Reshaping a nanobody against a DUF4145 domain-containing protein

The nanobody covers a helical face and an adjoining loop of a DUF4145 domain-containing protein from Hyphomicrobiales. This surface offers a hydrophobic patch, an acidic stretch of helix and exposed loop backbone. All structures and changes in binding described here come from computation, and none has been checked by experiment.

Target sequence: MMKKASHLDKYAALFHEKMGQIDPLLQAVLTGHLIIETALDNILTIVFFHPEHVFKEARLGFSQKVQIVRAYCLRKDDNSIWDLILAVNSVRNEIAHNLAGEKRDARLQQLRSLFTAEVNGEMPTALEVEWKSLKDVPDQVIMVWACSLCTGFLGEFEADISSLRNMIDALDANINPDLERVARKTPEEAKARMKKAAKGGRTMRFRQEPSGSDGGSTG

Starting nanobody: QLQLQESGPGLVKPSETLSLTCTVSGGPVLTYGRASSWIRQPPGKGLEWIGHIYHSRSTDYNPSLENRVTISVDTSKNQFSLKLSSVTAADTAVYYCARFFGFVFVPEALTYRGQGTLVTVSS

Predicted complex (target, then binder):
């Protein structure tokens, strides 16, 4: 009878609904969150003279990385960009746990509010789009813009911290000319010992394609 | 409201240097966390990113152009400029100065742009 098969039918319906097309919002959230976490990791590798102890020992989550990076920020602490960064994380976490629902919508509305405040309610112009106000902009576009703001802020923060680290290194060289100095590590160098220790014995080699489809964010 | 306006010659001879200036009004020429940029659109083609200048004054350039491009800023005039050396007919395009949210080079991240100026490279 039809009642006995109805349990499986809801999964078939859900599968066809969700797998039938690419979800641009999901793509924007996951990609944007990854880029933001990469920027946080870049900053952490500059701030710490021995960053491997942060990545190997602490196993920091996204929110913990945000708090540590914020603690080193040279600008006023009341910058709402930190709330926007955390809101991206909240949307990503909600999407990971729920395919649809009121909590997902609430997180998106919170992010939209924070983005709107960050740009003072001003509608940006685009070459080929005619939205009259931010309320008319699709969620996936708002997410791209929000993640772009976050990575722009963190990218310039990285430049500031790198300049400060250069000054510290130069000062130490003048004060302690006879002492051996710590070489800077790349984020990959800082993480590689953790990955090798965790994986042990792998011998696969992969060639990484360096072409940047949206390379402006890595500059 | 931020406004950008391109200025410079519309005709440049081959092998010479293309020089354009963007005058920014309604806000600062450099904003922390947002790139001030030059982009172009060759006839019948899509947008091509030329380069960014950041609030720190550092620059990033499209690798295909980087040995010919210089972007600079004059904060006292609230202007930033493009120089593209050794031009050929392939450099004929509409040139725009622009502002992006962050550093993402996609049309959806373009926040403000000028009207654009056609630069023709011809004898």
């Amino acid at each position: 009878m039809m009642k006995k098969a109805s349990h499986l039918d809801k999964y078939a319906a859900l599968f066809h609904e969700k797998m039938g097309q690419i979800d641009p919002l999901l793509q924007a959230v996951l990609t944007g969150h990854l880029i933001i976490e990469t920027a946080l990791d870049n900053i952490l590798t500059i701030v710490f003279f021995h960053p491997e102890h942060v990545f190997k020992e602490a196993r920091l989550g996204f929110s913990q990385k945000v708090q540590i990076v914020r603690a080193y920020c040279l600008r006023k602490d009341d910058n709402s960009i930190w709330d926007l960064i955390l809101a991206v994380n909240s949307v990503r976490n909600e999407i990971a746990h729920n395919l649809a629902g009121e909590k997902r919508d609430a997180r998106l509305q919170q992010l939209r509010s924070l983005f709107t405040a960050e740009v003072n309610g001003e509608m940006p112009t685009a070459l080929e789009v005619e939205w009259k106000s931010l309320k008319d902009v699709p969620d996936q576009v708002i997410m791209v813009w929000a993640c772009s703001l976050c990575t722009g802020f963190l990218g310039e923060f990285e430049a500031d911290i790198s300049s400060l680290r250069n000054m510290i290194d130069a000062l130490d060289a003048n004060i302690n000319p006879d002492l051996e100095r710590v070489a800077r590590k790349t984020p990959e160098e800082a993480k590689a010992r953790m990955k090798k220790a965790a994986k042990g014995g792998r011998t696969m080699r992969f060639r990484q394609e360096p072409s940047g489809s949206d390379g402006g964010s890595t500059g | 409201q931020l406004q950008l306006q391109e200025s410079g010659p519309g005709l440049v001879k081959p092998s010479e240097t293309l020089s354009l200036t963007c005058t920014v009004s309604g806000g600062p020429v450099l904003t922390y966390g947002r790139a001030s940029s030059w982009i172009r659109q060759p006839p019948g083609k899509g947008l091509e990113w030329i380069g960014h200048i950041y609030h720190s004054r550092s620059t990033d350039y499209n690798p295909s152009l980087e040995n010919r491009v210089t972007i600079s800023v004059d904060t006292s005039k609230n202007q930033f400029s493009l120089k593209l050396s050794s031009v050929t007919a392939a450099d004929t395009a509409v040139y725009y100065c622009a502002r992006f949210f962050g550093f993402v080079f996609v049309p959806e991240a373009l926040t403000y742009r000028g009207q654009g100026t056609l630069v023709t490279v011809s004898s």

Residues are numbered sequentially along each chain, not by an antibody scheme. Replacements are always in the binder, whose recognition loops are CDR1, CDR2 and CDR3. Each mutant is built from and compared with the incumbent, the best design so far.

1. In CDR1, Y32 rests against target F153, E156 and D160, hydrogen-bonding to D160 and the backbone of E156 and F157. The binder's G33 backbone also bonds to E156. Is predicted binding better after Y32H and G33A? No, it is far worse, and no reliable pose emerges. Histidine may not reach tyrosine's partners, or alanine may strain the loop.

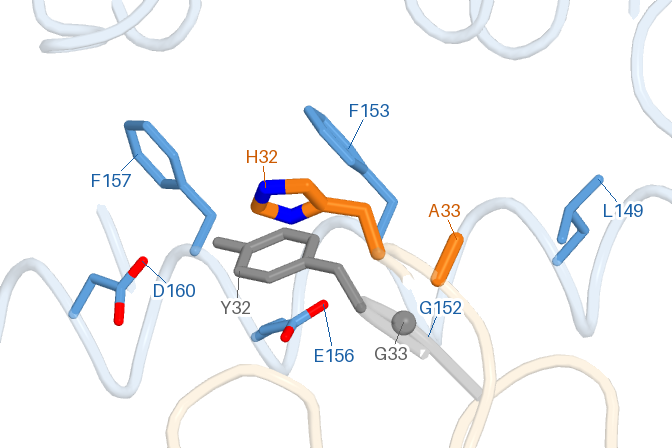
Y32H and G33A near target F153, E156 and D160, with old side chains gray, new ones orange and target residues blue. These views use one predicted model apiece and draw its polar contacts as dashes; the discussion ignores those that don't recur across predictions.

2. D60 in CDR2 has no stable target partner, while F101 in CDR3 lies against the hydrophobic patch of target F115, V119, P124, W145 and L149. Any binding benefit from D60N and F101L? Neither benefit nor harm is predicted, and the incumbent stays. In a shifted pose, leucine keeps P124, W145 and L149, and binder F103 meets target E156. An aromatic ring at 101 seems dispensable.

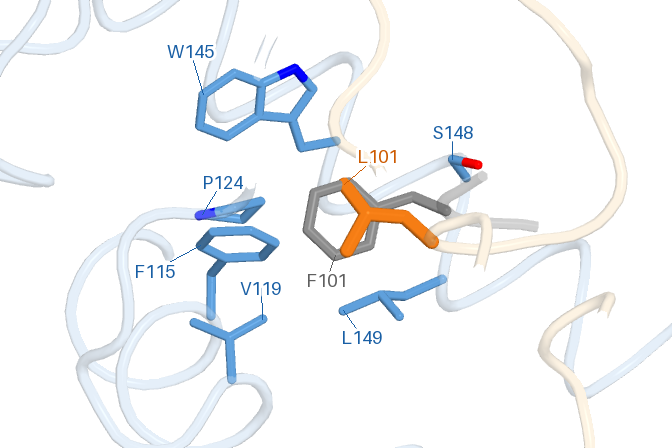
F101L beside target F115, V119, P124, W145 and L149.

3. A109 in CDR3 grazes target W145 and S148. Would A109F, with D60H at the noncontacting CDR2 position, bind less well than the incumbent? Yes, less well in the model. Phenylalanine presses against target V144, W145 and S148, while binder H60 finds no partner. The pose shifts, and binder Y32 loses its bonds to the target backbone and its packing against D160, which may outweigh the gain.

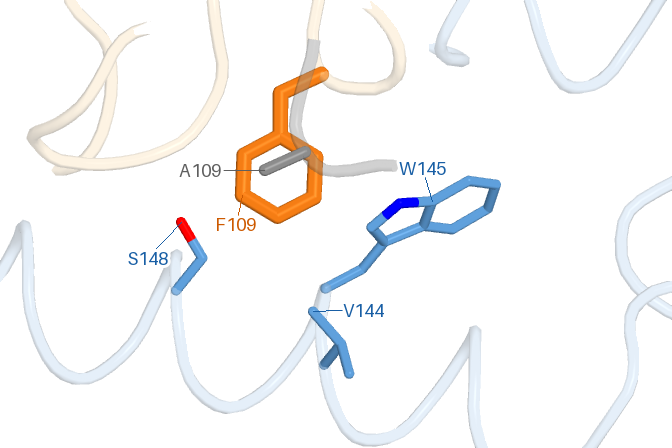
A109F beside target V144, W145 and S148.

4. Y32 grips the target's acidic helix, while V104 in CDR3 makes no lasting contact. Is computed binding better after Y32A and V104E? No, it is far worse, with no dependable pose. Losing tyrosine's ring and hydroxyl is a likely cause, although added negative charge could also hurt.

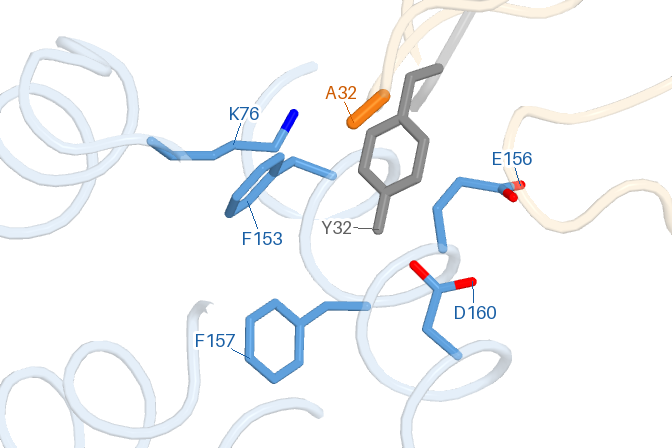
Y32A near target F153, E156, F157 and D160.

5. G33 bonds through its backbone to target E156, as T111 in CDR3 does to target T125. Any benefit from G33D and T111R? None: the pair is a severe predicted liability, and the binder cannot be placed with confidence. Aspartate may repel E156 or distort CDR1, and arginine may crowd the target loop.

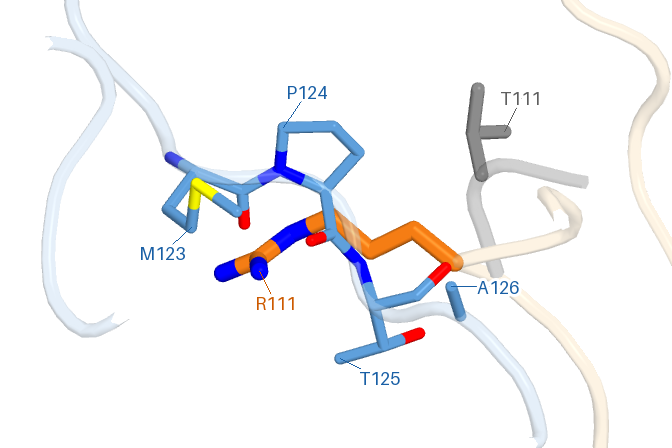
T111R superimposed on the incumbent's pose, beside target M123, P124, T125 and A126.

6. G102 in CDR3 brushes target S148, L149 and G152, along the helix that binder Y32 holds. Would the Y32H and G102N mutant bind less well? Yes, far less well by prediction, with no settled pose. Both mutants containing Y32H fare badly, which casts suspicion on it, but asparagine may also lack room where glycine fits.

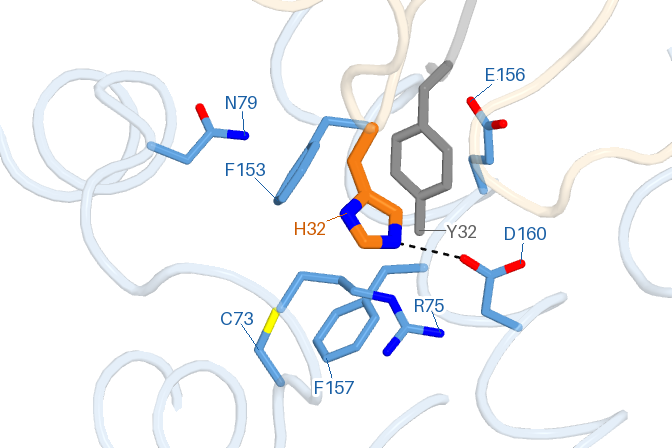
Y32H near target R75, F153, E156 and D160.

7. F101 covers the hydrophobic patch, and V106 in CDR3 skims target V144. Is predicted binding better after F101L and V106G? No, it is worse. Leucine retains only target W145 and L149, and glycine has no stable contact, although binder Q1 gains a hydrogen bond to target E122. Thinner packing or a floppier CDR3 could be responsible.

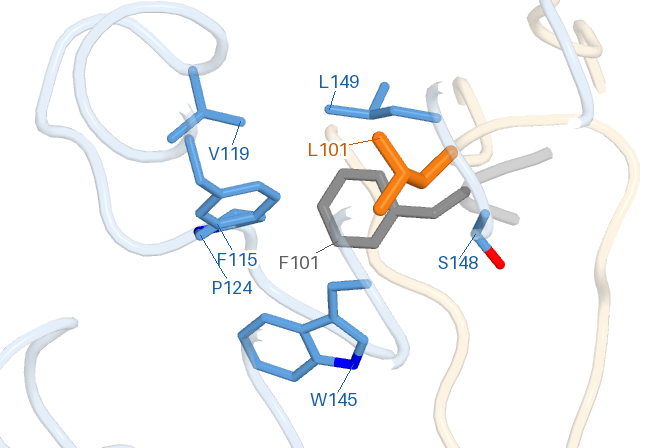
F101L beside target F115, P124, W145 and L149.

8. Y54 in CDR2 only grazes target E156, while F101 sits on the hydrophobic patch. Any binding benefit from Y54S and F101L? Yes, a predicted benefit, and both replacements enter the incumbent. Leucine contacts target F115, W145 and L149, and serine remains marginal at E156. Binder Y96 and Y112 gain packing against target L127 and E122, respectively. Smaller side chains may let the binder settle better, though neither replacement is tested alone.

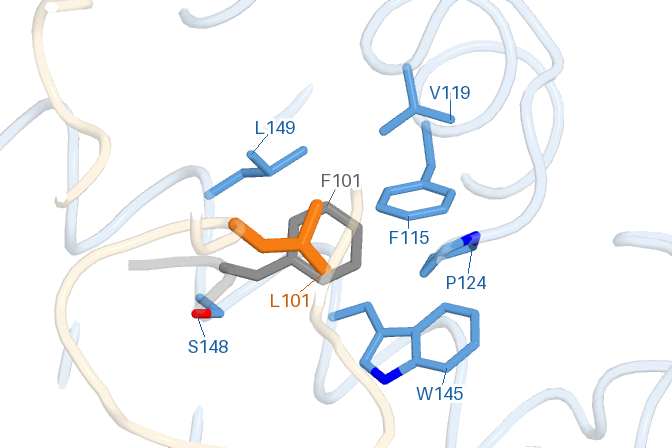
F101L beside target F115, P124, W145 and L149.

9. S58 in CDR2 has no regular partner, and L110 in CDR3 pairs its backbone with that of target T125. Would the S58R and L110S mutant bind less well? No, it is predicted to bind better and becomes the incumbent. Arginine lies along target A159 and D160, forms a salt bridge with D160, and hydrogen-bonds to S163 and the A159 backbone. Binder S54 gains a bond to target E156, and binder S56 to E156 and D160. This network plausibly outweighs the backbone bond lost by S110, which only brushes the target.

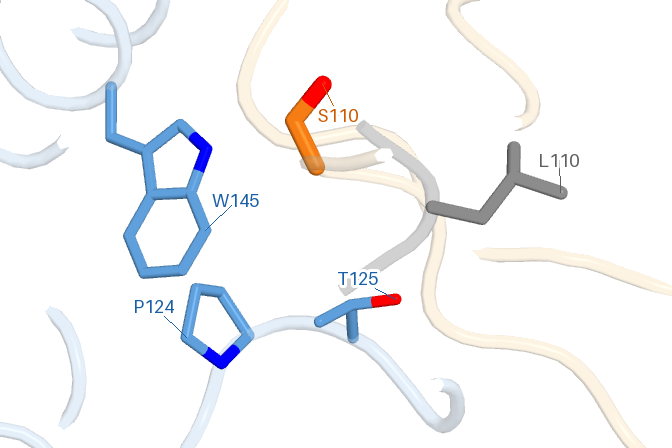
L110S with the two binders superimposed, beside target P124, T125 and W145.

10. R58 engages target A159, D160 and S163, and binder T111 now pairs with the backbone of target A126. Is modelled binding better after R58S and T111S? No, it is worse. The pose shifts, S111 bonds to the backbone of target P124, and the arginine's contacts vanish, along with bonds from binder S56 to target E156 and D160. This supports a role for R58 without isolating it.

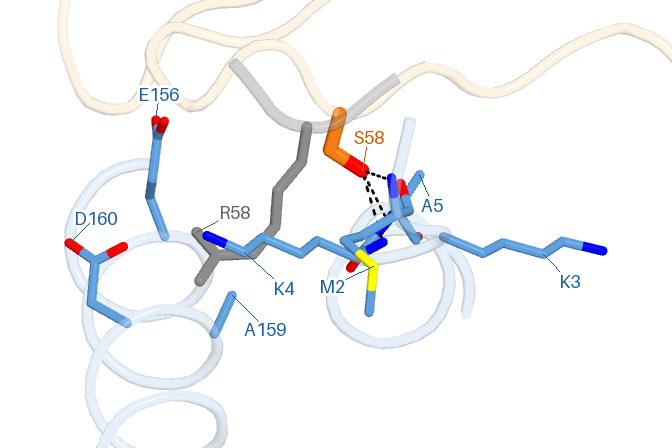
R58S near target E156, A159 and D160.

11. Neither V104 nor P107 in CDR3 touches the target consistently. Any benefit from V104M and P107I? None: predicted binding is far worse, and no trustworthy pose remains. Direct contacts do not explain this, so the pair may alter the loop's shape.

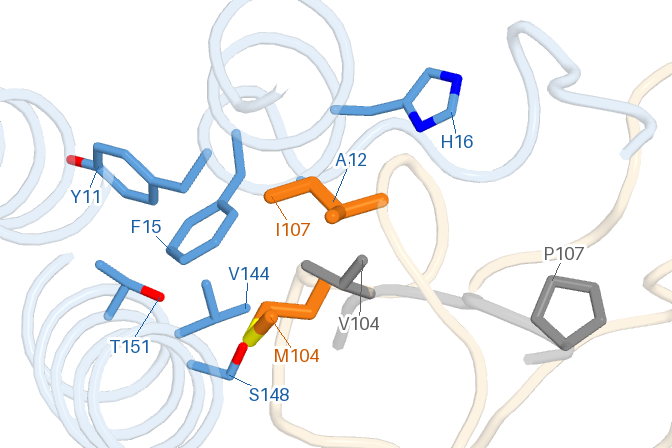
V104M and P107I superimposed on the incumbent's pose, near target F15, V144, S148 and T151.

12. Y32 lies against target F153, E156, F157 and D160, and S56 in CDR2 hydrogen-bonds to both acids. Would the Y32R and S56D mutant bind less well? Yes, it is expected to bind far less well, and its placement is uncertain. Arginine's favorable charge may not make up for tyrosine's shape, and aspartate probably repels the acids.

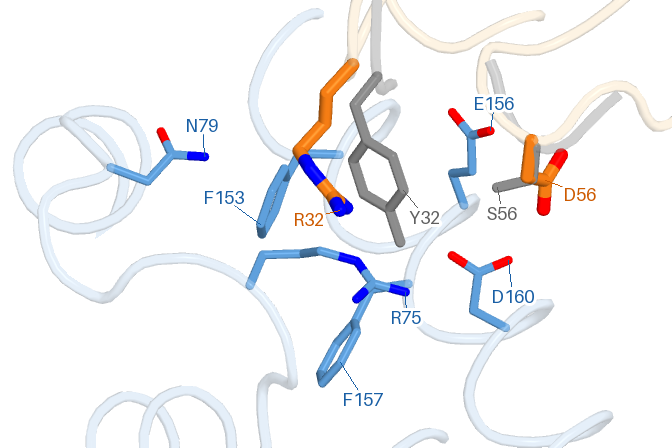
Y32R and S56D superimposed on the incumbent's pose, near target F153, E156, F157 and D160.

13. L101 contacts target F115, P124, W145 and L149, while E108 in CDR3 now has no stable partner. Is predicted binding better after L101W and E108D? No, it is far worse. Yet tryptophan keeps those contacts and adds target V119, aspartate grazes target A126 and L127, and binder R34 bonds to the backbone of target E118. The contacts leave the loss unexplained, though tryptophan may be too bulky.

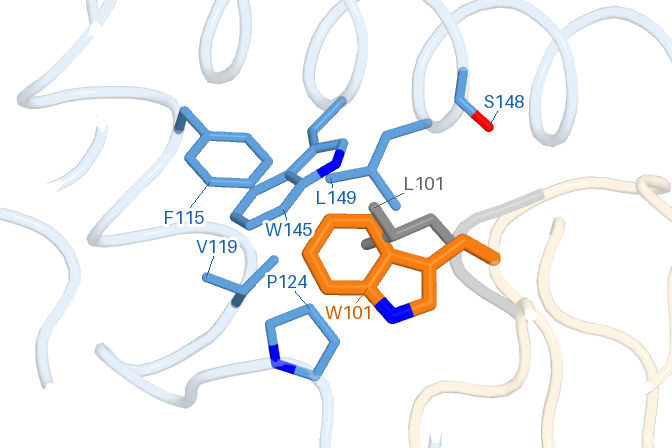
L101W beside target F115, V119, P124, W145 and L149.

14. P107 and E108 both lack lasting target contacts. Any binding benefit from P107G and E108L? No benefit and no harm are predicted, so the incumbent stands. Leucine skims target T125, A126 and L127, binder Y112 bonds to the backbone of target E122, and binder R113 meets T125. Proline at 107 therefore seems not to be essential.

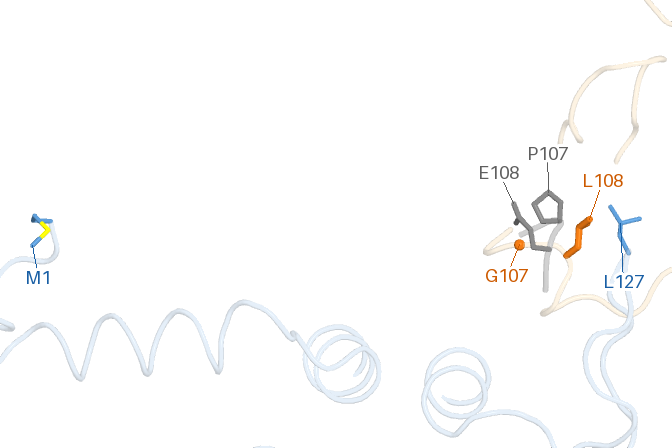
P107G and E108L near target M1 and L127.

15. T31 in CDR1 lightly touches target E156, and V106 now has no consistent partner. Would the T31I and V106D mutant bind less well? No, it binds better in the model, and both replacements are kept. Isoleucine still only grazes E156, aspartate finds no partner, and binder Q1 stops packing against target E122. The contacts do not account for the gain, which might reflect loop conformation.

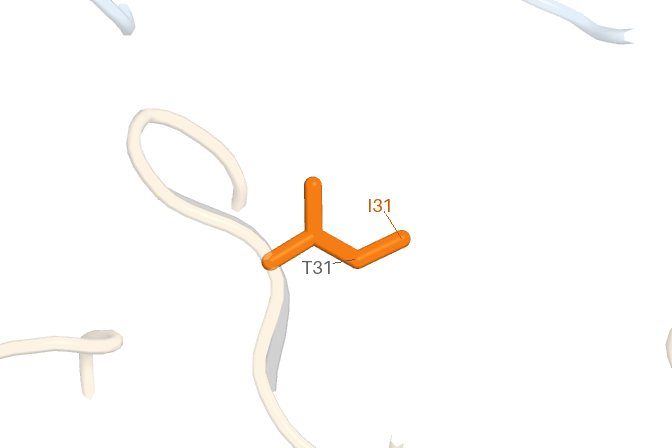
T31I, with no target residue close enough to draw.

16. S54 hydrogen-bonds to target E156, and the binder's T111 backbone to target T125. Is computed binding better after S54N and T111Y? No, it is far worse. Tyrosine keeps the backbone bond, but asparagine scarcely meets E156. In a shifted pose, binder Y32 loses E156 and binder L2 loses target E122. New contacts from binder R34, H55 and F103 apparently cannot compensate, and either larger side chain could be displacing the binder.

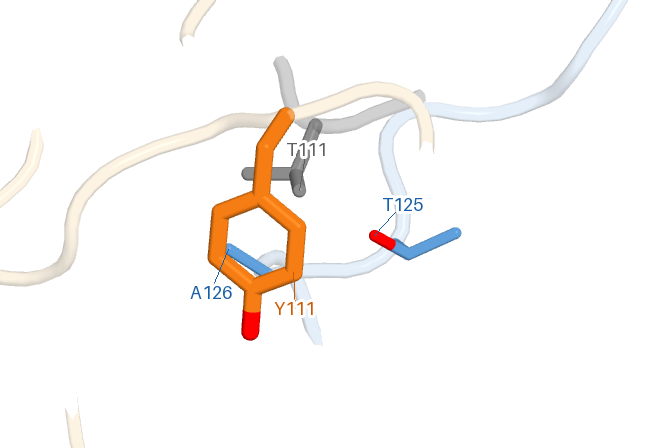
T111Y with the two binders superimposed, beside target T125 and A126.

17. I31 grazes target E156, and binder S110 grazes target P124 and W145. Any benefit from restoring the starting residues with I31T and S110L? None: predicted binding is far worse. Threonine stays marginal, leucine rests on W145, and binder T111 and Y112 gain contacts with target T125 and M123, respectively. At least one of I31 and S110 appears to matter, for reasons the contacts do not reveal.

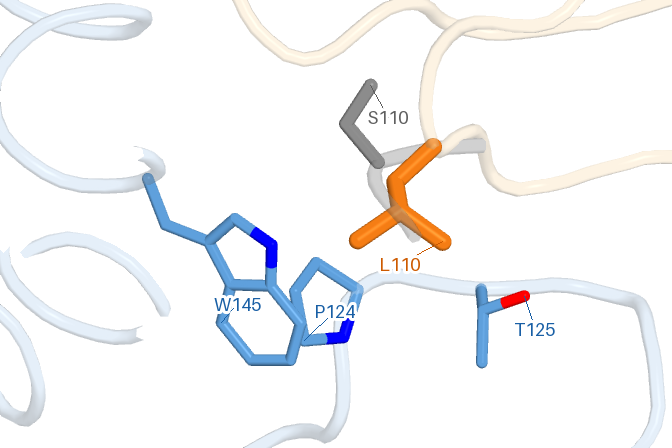
S110L beside target P124, T125 and W145.

The best design is mutant 15, which carries T31I, Y54S, S58R, F101L, V106D and L110S. It is predicted to bind far better than the start, with a confidently modelled interface.

Final sequence: QLQLQESGPGLVKPSETLSLTCTVSGGPVLIYGRASSWIRQPPGKGLEWIGHISHSRRTDYNPSLENRVTISVDTSKNQFSLKLSSVTAADTAVYYCARFLGFVFDPEASTYRGQGTLVTVSS

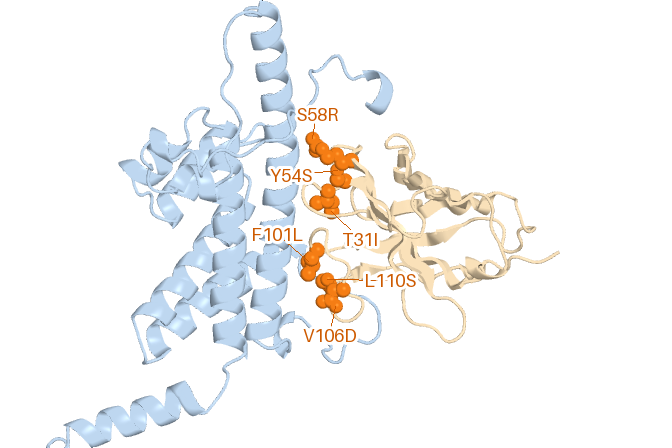
The final complex, with the target pale blue, the binder pale orange and side chains that differ from the start as orange spheres.

At the acidic helix around target E156 and D160, the predictions favor a binder with tyrosine at 32, glycine at 33, small hydroxyl side chains at 54 and 56, and arginine at 58. On the patch around target W145 and L149, a moderate hydrophobe such as leucine at binder position 101 suffices. Binder T111, Y112 and R113 hold the target loop from P124 to L127 through backbone bonds and packing. Binder I31, D106 and S110 belong to the favored combination despite making little or no contact.

Because the replacements come in pairs, these individual preferences are inferences. The predictions argue against replacing binder Y32, placing acids at 33 or 56, or adding very bulky side chains at 101, 109 or 111, even where extra packing results.